The target is a cupin type-1 domain-containing protein from Parachlamydiaceae, possibly just one domain of the full protein.

Target sequence: MVTVTSYSHVFPLGSVSPQKSSAGGYRIDARHDNFPALQGMSLSCLILHPKAFREPHWHPNADELSYCIDGKALMTIFSPGAGHDTFSIESGDIVYVPRGYIHHIENIGDQDFKALLCFDHAMPEDLELSKSIQVMPNHILGATCELDAQFFSDIKKAEKSGFIVKEEHVSKDELSYVTNSHKMDLEAAPPQVHAAGGWVKMSNGFFFPELKNLAVYSVCLEQNGAREPHWHPNAAELNCLISGSARITLLSPDGSQETFDMQAGDISFLPRGYLHHIENTGVEQAKFAIFFNHAYPSDIGLSGVLGAYSNDILAALFNVSVSYFDKLPKYQHDLLVVGGGG

The binder is a 91-residue minibinder.

Starting sequence: RYDRDDTLFWLTFHERRGGEEYTRNYALRIDRDHRAYLSESSARPLPWADSNGDGVLTERELREALRRLRRDRDYYEVDEDSIDEVEDYLR

Folding the sequences together gives this model.
């Protein structure tokens, strides 16, 4: 038997036990300390049950780009100097939160809210409102809020755990249709490519100008469909398989290759510039959220690369006659998605 | 849901790959001054008359690019309706 790997480029995010949980929900983290392949990125899955919210918090060392898989939530982001924005998010929406911006997420629906949270750091930090109140002197909090220090003494006695909290009454969704600079409906966008093998819907700094360090694509591969062999010169890739099944081949600079399978709930990390493909191995669609740690990820596909060089060069490289490549198409662009046709 | 002041347009290309239909959508943002911002992409070469190569076209350069796309539509395989949408906006 060949030893396949000790800590490869795949992580079973959907099947590991949550690192943090409460009656209101849980969060499962893939970070460098449990997924050593991660560099410059991490991914979490957040589940909020009905009538639960993730307390107001911020990330000192990381931007956050979130993808809503299912459910409906209300989010408030407080920006420096600008006050706050409150808006709803639902399935297919993406949300960008700059580092240091305090925000919360409240499930305002009647089913679980489920989202992927991508950070541009492999070990993202949390600072939370509840702990912030606990550590500050009561007389300063009182001066800040024009209240007696006793008000804060009473609040601190409760000693309730924050993080994900249940509530009795859900906030009203009075702003569900308000557009703002922190949210984009990714799944409503036209796909960059739609082929027999599937489609790619993009969000990057061109489509979502607020993005600074992260981007996300929604990718669907039909039966027998695939993302062509390609690489990203300026970004690492962190894939989440939301549904279906898939296979990835990855070529590392030392010449080693790995081929690994993904099931729904698995994630995979592909370092910057490493050649890979992604293929659907099932009969149902394979649906991905694919994150990049650059706001404008670039893509070089093998389909375009092979067409860029003369047949003389290719023949010499592969030690065949020049006529062998007479039938090689000379694409004007990378195909992105190939296969399918069923 | 992008920039509030810019309008997003899609140029659509209907190509064939191995007998199968293949559709590509290439995005442009057009601001209030009718300057066009080009999406970075691995898309096929387009007939951009971008005089300084910065990915921004003046209205004149955009109109010339659209004219070339329509003129050479068999080469580019562009959907003329998508060109019409941009031209209608510029009127």
């Amino acid at each position: 038997m060949v030893t396949v790997t000790s800590y490869s480029h795949v992580f079973p995010l959907g099947s590991v036990s949550p690192q943090k949980s409460s009656a209101g929900g849980y969060r499962i983290d893939a970070r460098h300390d449990n997924f050593p392949a991660l560099q410059g990125m991490s991914l979490s899955c957040l589940i909020l049950h009905p009538k639960a919210f993730r307390e107001p918090h911020w990330h000192p060392n990381a931007d956050e780009l979130s993808y809503c898989i299912d459910g409906k939530a209300l989010m408030t982001i407080f920006s420096p100097g600008a006050g706050h924005d409150t808006f709803s998010i639902e399935s297919g929406d993406i949300v960008y939160v700059p580092r240091g911006y305090i925000h919360h997420i409240e499930n305002i629906g009647d089913q679980d809210f489920k989202a992927l949270l991508c950070f541009d750091h492999a070990m993202p930090e949390d600072l939370e409102l509840s702990k912030s109140i606990q550590v500050m002197p009561n007389h300063i909090l009182g001066a800040t809020c024009e209240l007696d220090a006793q008000f804060f003494s009473d609040i601190k006695k409760a000693e309730k755990s924050g993080f994900i909290v249940k509530e009795e009454h859900v906030s009203k969704d009075e702003l569900s249709y308000v557009t703002n600079s922190h949210k984009m409906d990714l799944e409503a966008a036209p796909p960059q490519v739609h082929a027999a093998g599937g489609w790619v819907k993009m969000s990057n700094g061109f489509f979502f100008p607020e993005l600074k360090n992260l981007a996300v694509y929604s990718v669907c591969l039909e039966q027998n469909g695939a993302r062509e062999p390609h690489w990203h010169p300026n970004a690492a890739e962190l894939n989440c398989l939301i549904s279906g099944s898939a296979r990835i081949t990855l070529l590392s600079p030392d010449g080693s290759q790995e081929t690994f399978d993904m099931q729904a709930g698995d994630i995979s990390f592909l370092p910057r510039g490493y050649l890979h493909h992604i293929e659907n191995t099932g009969v149902e669609q394979a649906k991905f959220a694919i994150f990049f740690n650059h706001a404008y990820p670039s893509d070089i596909g093998l389909s375009g690369v092979l067409g860029a060089y003369s047949n003389d060069i290719l023949a010499a490289l592969f030690n065949v006659s020049v006529s062998y490549f007479d039938k090689l198409p000379k694409y004007q662009h990378d195909l992105l998605v190939v296969g399918g046709g069923g | 849901r992008y920039d509030r002041d810019d309008t997003l347009f899609w140029l659509t290309f209907h190509e064939r790959r191995g007998g199968e239909e293949y559709t590509r959508n290439y995005a442009l943002r057009i601001d209030r001054d009718h300057r066009a911002y080009l999406s970075e992409s691995s898309a096929r070469p387009l007939p951009w008359a971008d005089s300084n190569g910065d990915g921004v076209l003046t209205e004149r350069e955009l109109r010339e690019a659209l004219r070339r796309l329509r003129r050479d539509r068999d080469y580019y395989e562009v959907d003329e309706d998508s060109i019409d949408e941009v031209e209608d906006y510029l009127r």

The site on the target includes a strand running from Gln192 to Ala195, a loop bearing Phe206 and Phe207, and another loop around His333. The binder's second strand pairs with that target strand, with Thr23 and Asn25 forming backbone hydrogen bonds to His194 and Gln192. Residues numbered above 91 always belong to the target.

Every structure and binding outcome here is a computed prediction, with no experimental measurement behind it. Each mutant is made from, and compared with, the best design so far, called the working design.

## Mutant 1: positions 1, 2 and 38

The substitutions are arginine 1 to isoleucine, tyrosine 2 to aspartate and leucine 38 to asparagine. Tyr2 rests against target Phe207, while Arg1 and Leu38 only graze Thr179 and Phe206, respectively. Does this combination favour binding or disfavour it?

Result: It disfavours predicted binding, and the starting design stays. No reliable bound structure emerges. Aspartate is probably a poor substitute for a ring beside phenylalanine, but the three changes cannot be separated.

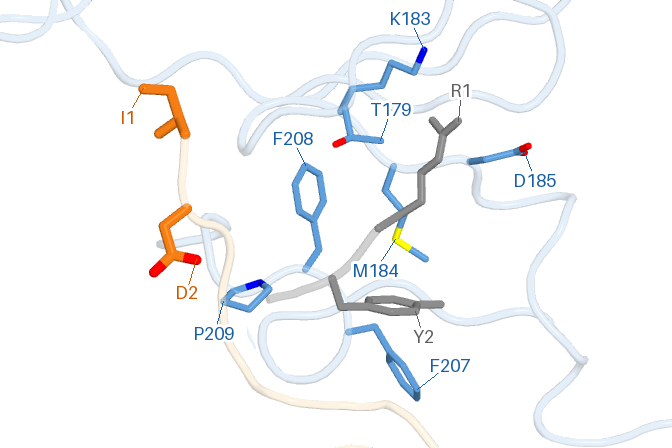
Arginine 1 to isoleucine and tyrosine 2 to aspartate, laid onto the earlier pose near target Thr179, Phe207 and Pro209, with old side chains gray, new ones orange and target residues blue. Each close-up shows one of several predicted models, with close polar atoms joined by dashes; a bond that most other predictions lack is treated as absent in the text.

## Mutant 2: position 24

Arginine 24 to leucine replaces a second-strand residue that lies against target His333 and hydrogen-bonds to it and to the Asp334 backbone. True or false: this mutant binds less tightly than the working design.

Result: True, it is predicted to bind less tightly and is set aside. Leu24 touches target Val193, and binder Tyr22 shifts its hydrogen bond from the backbone of Leu335 to that of Val337. In this setting, the new nonpolar contact apparently does not repay the lost hydrogen bonds.

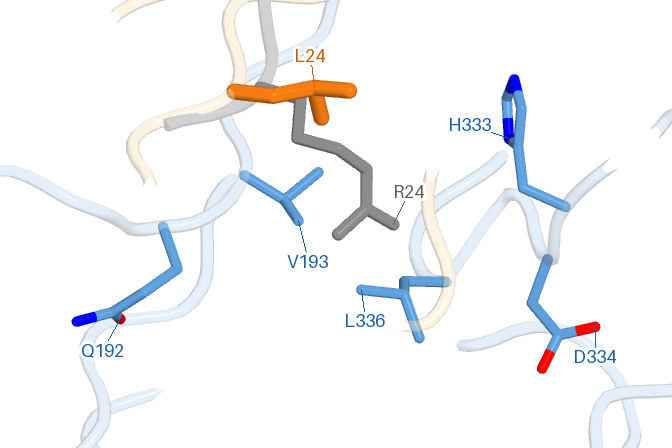
Arginine 24 to leucine, with target Val193, His333 and Asp334.

## Mutant 3: position 15

Glutamate 15 to glutamine removes the charge from a first-strand residue that hydrogen-bonds to target His333. How does this mutant compare with the working design?

Result: It probably matches it in predicted binding, so nothing is carried forward. Gln15 only brushes His333. Binder Tyr2 gains contact with Phe206, while Arg17 loses contact with Tyr331. The glutamate's hydrogen bond seems dispensable.

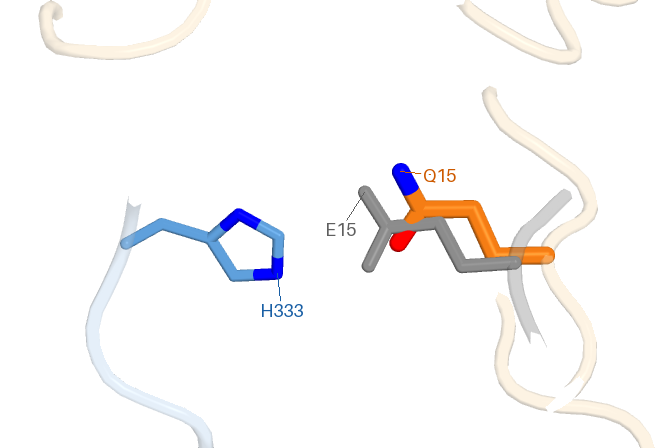
Glutamate 15 to glutamine, with target His333.

## Mutant 4: positions 15 and 21

Glutamate 15 to leucine is paired with glutamate 21 to asparagine. Glu15 hydrogen-bonds to target His333, and Glu21 sits at the fringe of Ala195 and Ala196. Is this bad news for binding?

Result: No, good news: predicted binding rises, and this becomes the working design. Leu15 packs against His333, while Asn21 remains peripheral. Binder Tyr2 reaches Phe206, Arg4 forms a salt bridge with Glu210, and Arg24 adds a hydrogen bond to the Gln192 backbone. A nonpolar neighbour may suit the histidine ring, though either substitution could be responsible.

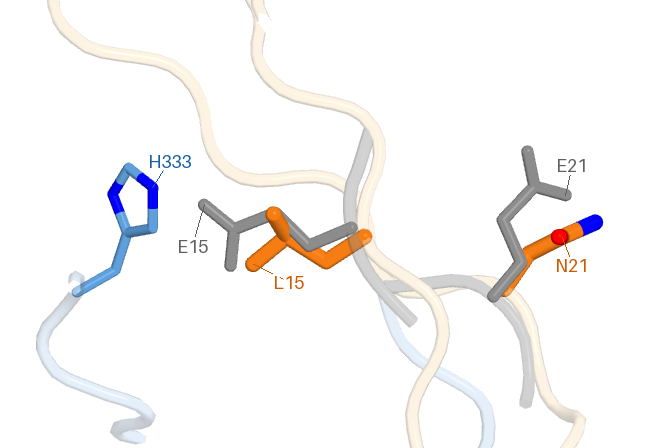
Glutamate 21 to asparagine and glutamate 15 to leucine, with target His333.

## Mutant 5: positions 17 and 28

Here the changes are arginine 17 to serine and leucine 28 to phenylalanine. Arg17, in the first strand, hydrogen-bonds to target Tyr331 and lies against it, Leu335 and Val338. Leu28, in the second, scarcely meets Phe206. Is binding gained or reduced?

Result: Predicted binding is greatly reduced, and the mutant is dropped. It has no dependable placement on the target. Losing the arginine's reach may matter in this design, or the larger ring may disturb the binder's own packing.

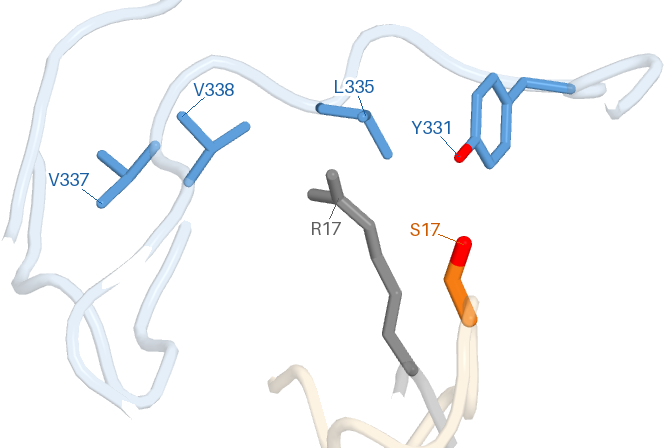
Arginine 17 to serine, with target Tyr331, Leu335 and Val338.

## Mutant 6: positions 20 and 23

This mutant combines glutamate 20 to serine with threonine 23 to lysine. Glu20 skims target Ala196 and Gly341, and Thr23 pairs with His194 through the backbone. Do these substitutions make a better binder?

Result: No, a much worse one by prediction, so the working design stands. The complex cannot be modelled with confidence. Lysine keeps the same backbone groups but favours strands less than threonine does, which might loosen the pairing. Ser20 may also contribute.

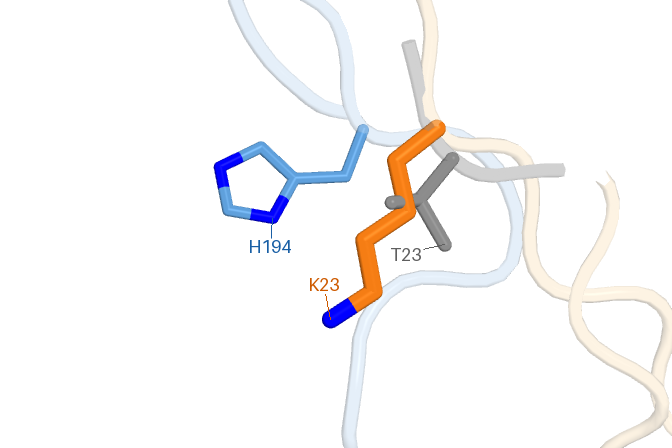
Threonine 23 to lysine, with target His194.

## Mutant 7: positions 23 and 24

Threonine 23 to isoleucine comes with arginine 24 to leucine. Thr23 pairs with target His194. Arg24 now hydrogen-bonds to the backbones of Gln192 and Asp334 and lies against Val193 and His333. Is binding favoured or disfavoured?

Result: It is strongly disfavoured in the prediction, and neither change is kept. No convincing complex appears. Isoleucine suits strands, so strand preference alone cannot explain both position 23 mutants. Threonine's hydroxyl could matter, as could the arginine's hydrogen bonds.

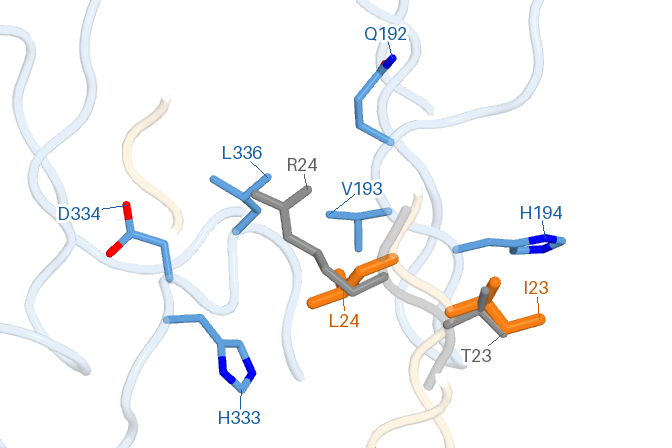
Arginine 24 to leucine and threonine 23 to isoleucine, with target Gln192, Val193, His194, His333 and Asp334.

## Mutant 8: position 24

Arginine 24 to leucine is now made alone, replacing the side chain that links the backbones of target Gln192 and Asp334. True or false: this mutant binds less tightly than the working design.

Result: True, its predicted binding is far weaker, and it is discarded. Leu24 still packs against Val193 and His333 but cannot make the arginine's hydrogen bonds. Binder Tyr2 and Leu8 lose Phe206, and Tyr26 loses a hydrogen bond to His333. Arg24 seems to steady this version of the interface, so Ile23 is not needed to explain the previous drop.

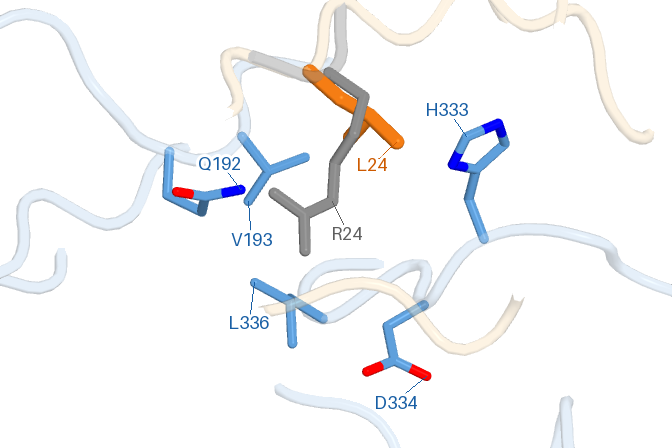
Arginine 24 to leucine, with target Gln192, Val193, His333 and Asp334.

## Mutant 9: positions 17, 30 and 77

The substitutions are arginine 17 to serine, isoleucine 30 to valine and glutamate 77 to aspartate. Arg17 contacts target Tyr331, Leu335 and Val338; the other two have no lasting target contact. How does the mutant measure up?

Result: It is predicted to underperform the working design badly and is not kept. Its position on the target is unresolved. Ser17 is shared with mutant 5, hinting that this design relies on the arginine, but both mutants carry other changes that could affect the fold.

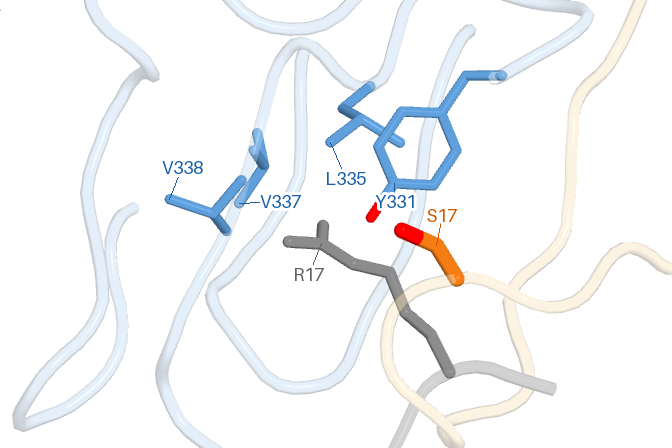
Arginine 17 to serine, with target Tyr331, Leu335 and Val338.

## Mutant 10: positions 4, 27 and 39

This mutant carries arginine 4 to lysine, alanine 27 to leucine and serine 39 to isoleucine. Arg4 forms a salt bridge with target Glu210, while Ala27 and Ser39 both sit against Phe206 and Phe207. Does binding suffer?

Result: Yes, predicted binding suffers severely, and the working design remains. No trustworthy bound structure is found. Lysine preserves the charge, so a plausible cause is crowding of the phenylalanines by two larger side chains, although none of the changes is tested alone.

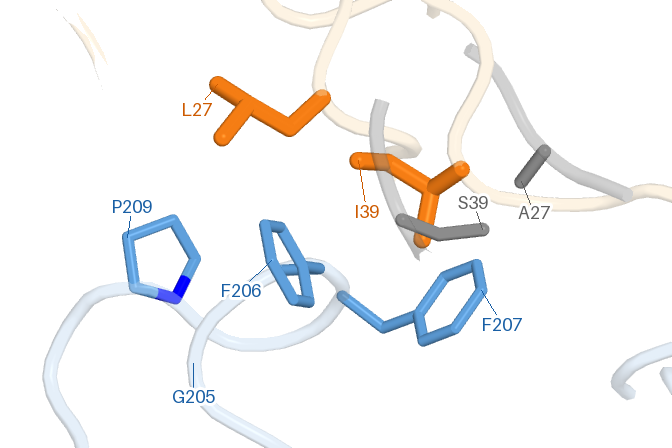
Serine 39 to isoleucine and alanine 27 to leucine, with target Phe206 and Phe207.

## Mutant 11: position 45

Proline 45 to tyrosine alters a residue in the binder's first helix that only grazes target Gln332 and His333. Is binding gained or reduced?

Result: Neither; predicted binding is about unchanged, and the substitution is not adopted. Tyr45 lies against His333. Binder Leu8 gains Phe207, Asn25 gains Pro190, and Tyr22 hydrogen-bonds to His333. However, the Arg4 salt bridge, the Leu15 contact with His333 and the Arg24 bond to Gln192 disappear. Gains and losses seem to cancel.

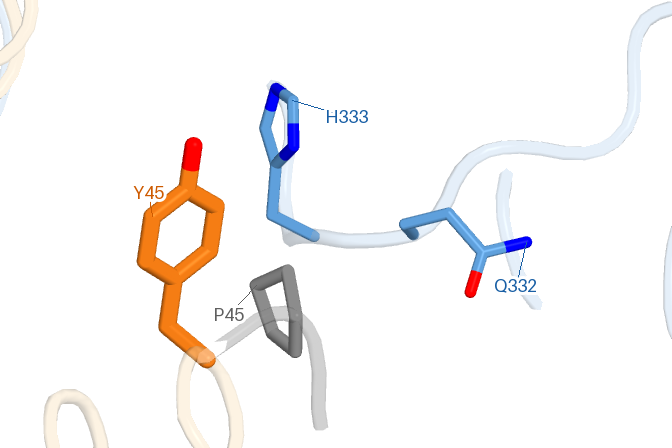
Proline 45 to tyrosine, with the old binder laid onto the new pose beside target Gln332 and His333.

## Mutant 12: positions 20, 24 and 38

The changes are glutamate 20 to arginine, arginine 24 to lysine and leucine 38 to alanine. Arg24 bridges target Gln192 and Asp334 and touches Val193 and His333. Glu20 skims Ala196 and Gly341, and Leu38 skims Phe206. Is this a better binder?

Result: No, it is predicted to be far worse and is left behind. It yields no credible complex. Lysine may fail to reproduce arginine's branched hydrogen bonding, but the charge reversal or the smaller residue at 38 could also be at fault.

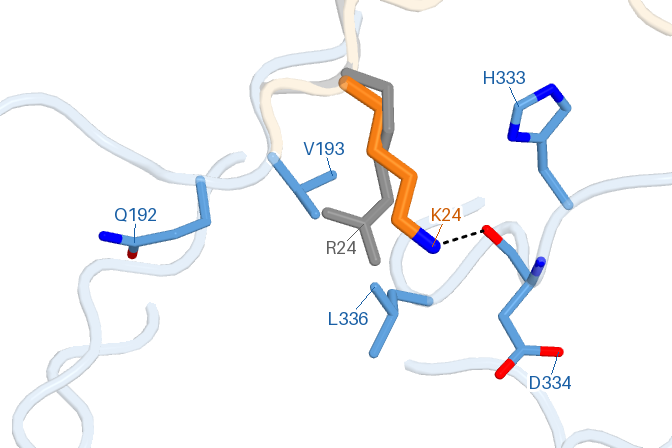
Arginine 24 to lysine, with target Gln192, Val193, His333 and Asp334.

## Mutant 13: positions 24, 42 and 45

Arginine 24 to leucine joins serine 42 to leucine and proline 45 to tyrosine. Arg24 bonds to the target's Gln192 and Asp334 backbones and touches Val193 and His333. In the helix, Ser42 has no stable target contact, and Pro45 grazes Gln332 and His333. Does the trio favour binding or disfavour it?

Result: It favours predicted binding, and all three enter the working design. Leu24 meets Val193 and Tyr45 meets His333, while Leu42 makes no steady contact. Binder Leu8 gains Phe207, Asn25 gains Pro190, and Tyr26 trades His333 for Gln192; Trp10 loses Phe207.

Alone, Leu24 lowers predicted binding and Tyr45 is neutral. Perhaps the tyrosine takes over the arginine's hold on His333, or Leu42 stabilises the helix. The benefit can only be assigned to the combination.

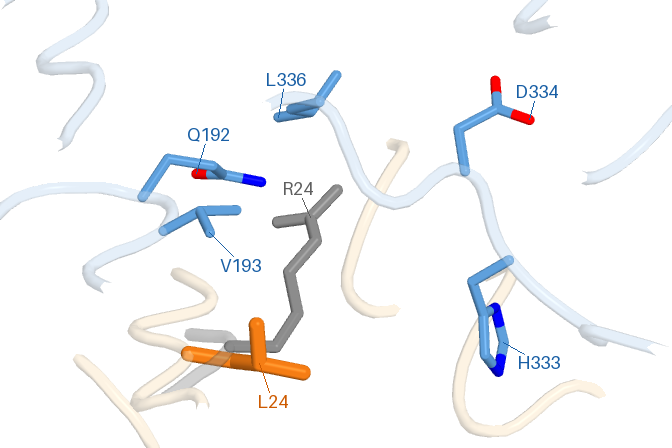
Arginine 24 to leucine, with target Gln192, Val193, His333 and Asp334.

## Mutant 14: positions 20 and 37

Glutamate 20 to isoleucine is paired with tyrosine 37 to isoleucine. Glu20 now rests on target Ala196, and Tyr37, in the third strand, just reaches Phe206. True or false: this mutant binds less tightly than the working design.

Result: False; predicted binding is roughly equal, and the working design is retained. Ile20 has no persistent contact, and Ile37 stays marginal. Binder Tyr45 gains Gln332, but Arg17 loses Tyr331, and Tyr22 loses Val193 and its bond to Val337. Both substituted positions appear peripheral.

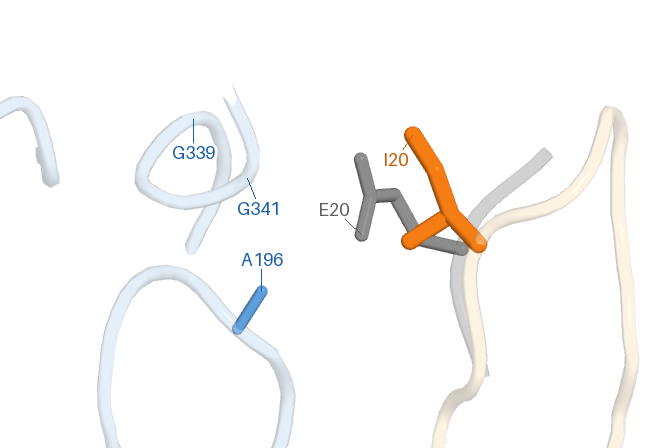
Glutamate 20 to isoleucine, with target Ala196 and Gly341.

## Mutant 15: position 17

Arginine 17 to serine is made alone. In this working design, Arg17 only packs against target Tyr331. How does the mutant compare?

Result: It probably outperforms the working design in predicted binding, and replaces it. Ser17 keeps Tyr331 and adds both packing and a hydrogen bond with His333. Binder Tyr2 gains Pro209, Tyr22 gains His333, and Tyr45 gains Gln332. A short hydroxyl side chain may let this loop settle closer. Mutants 5 and 9 may differ because their parent's arginine makes more extensive contacts, or because of their accompanying substitutions.

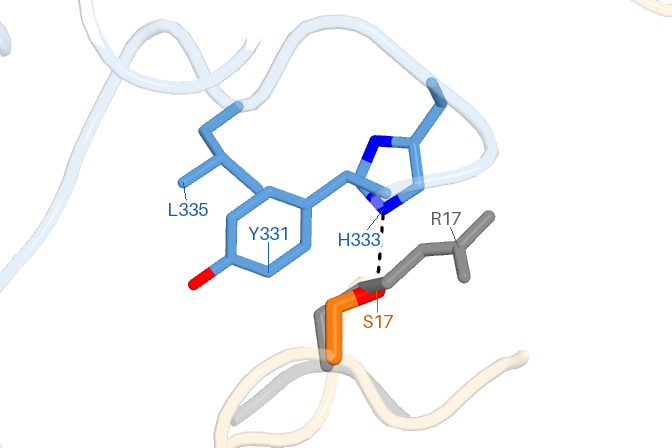
Arginine 17 to serine, with target Tyr331, His333 and Leu335.

## The final design

Mutant 15 is the best overall, with a confidently modelled interface and far better predicted binding than the start. It carries Leu15, Ser17, Asn21, Leu24, Leu42 and Tyr45.

Final sequence: RYDRDDTLFWLTFHLRSGGENYTLNYALRIDRDHRAYLSESLARYLPWADSNGDGVLTERELREALRRLRRDRDYYEVDEDSIDEVEDYLR

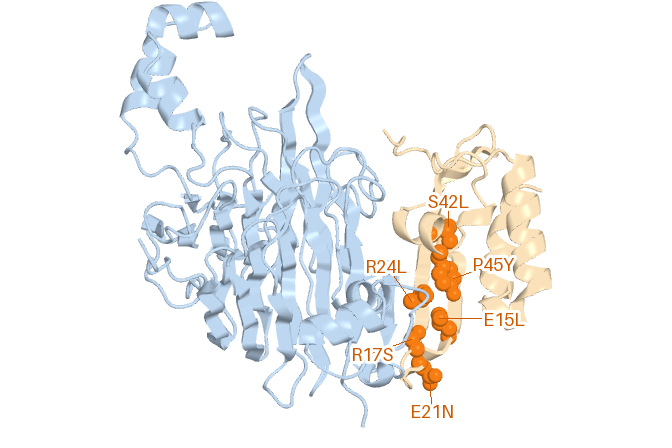
The final complex, with the target pale blue, the binder pale orange and side chains that differ from the start as orange spheres.

## What this target wants

The predictions favour a binder strand paired with target Gln192 and His194 through Asn25 and Thr23. Beside it, Tyr22 covers Val193, Ala195 and Leu335 and bonds to the Val337 backbone. Both mutants that replace Thr23 fare poorly, though each has a second change.

Around target His333, they favour nonpolar or aromatic side chains at binder positions 15, 24 and 45, with a small hydrogen-bonding serine at 17. Context matters: Leu24 helps only in company with Leu42 and Tyr45, and Ser17 only as a single change after those. Avoid removing the hydrogen bonds of Arg24 without other support.

At target Phe206 and Phe207, the favoured arrangement is Tyr2, Leu8 and Arg29 packing alongside small residues at 27 and 39. Enlarging those two, or putting an acid at position 2, looks risky, though the evidence comes from combined substitutions. Binder Arg4 and Arg44 supply positive partners for target Glu210 and Asp334, while isoleucines at the peripheral positions 20 and 37 offer no predicted gain.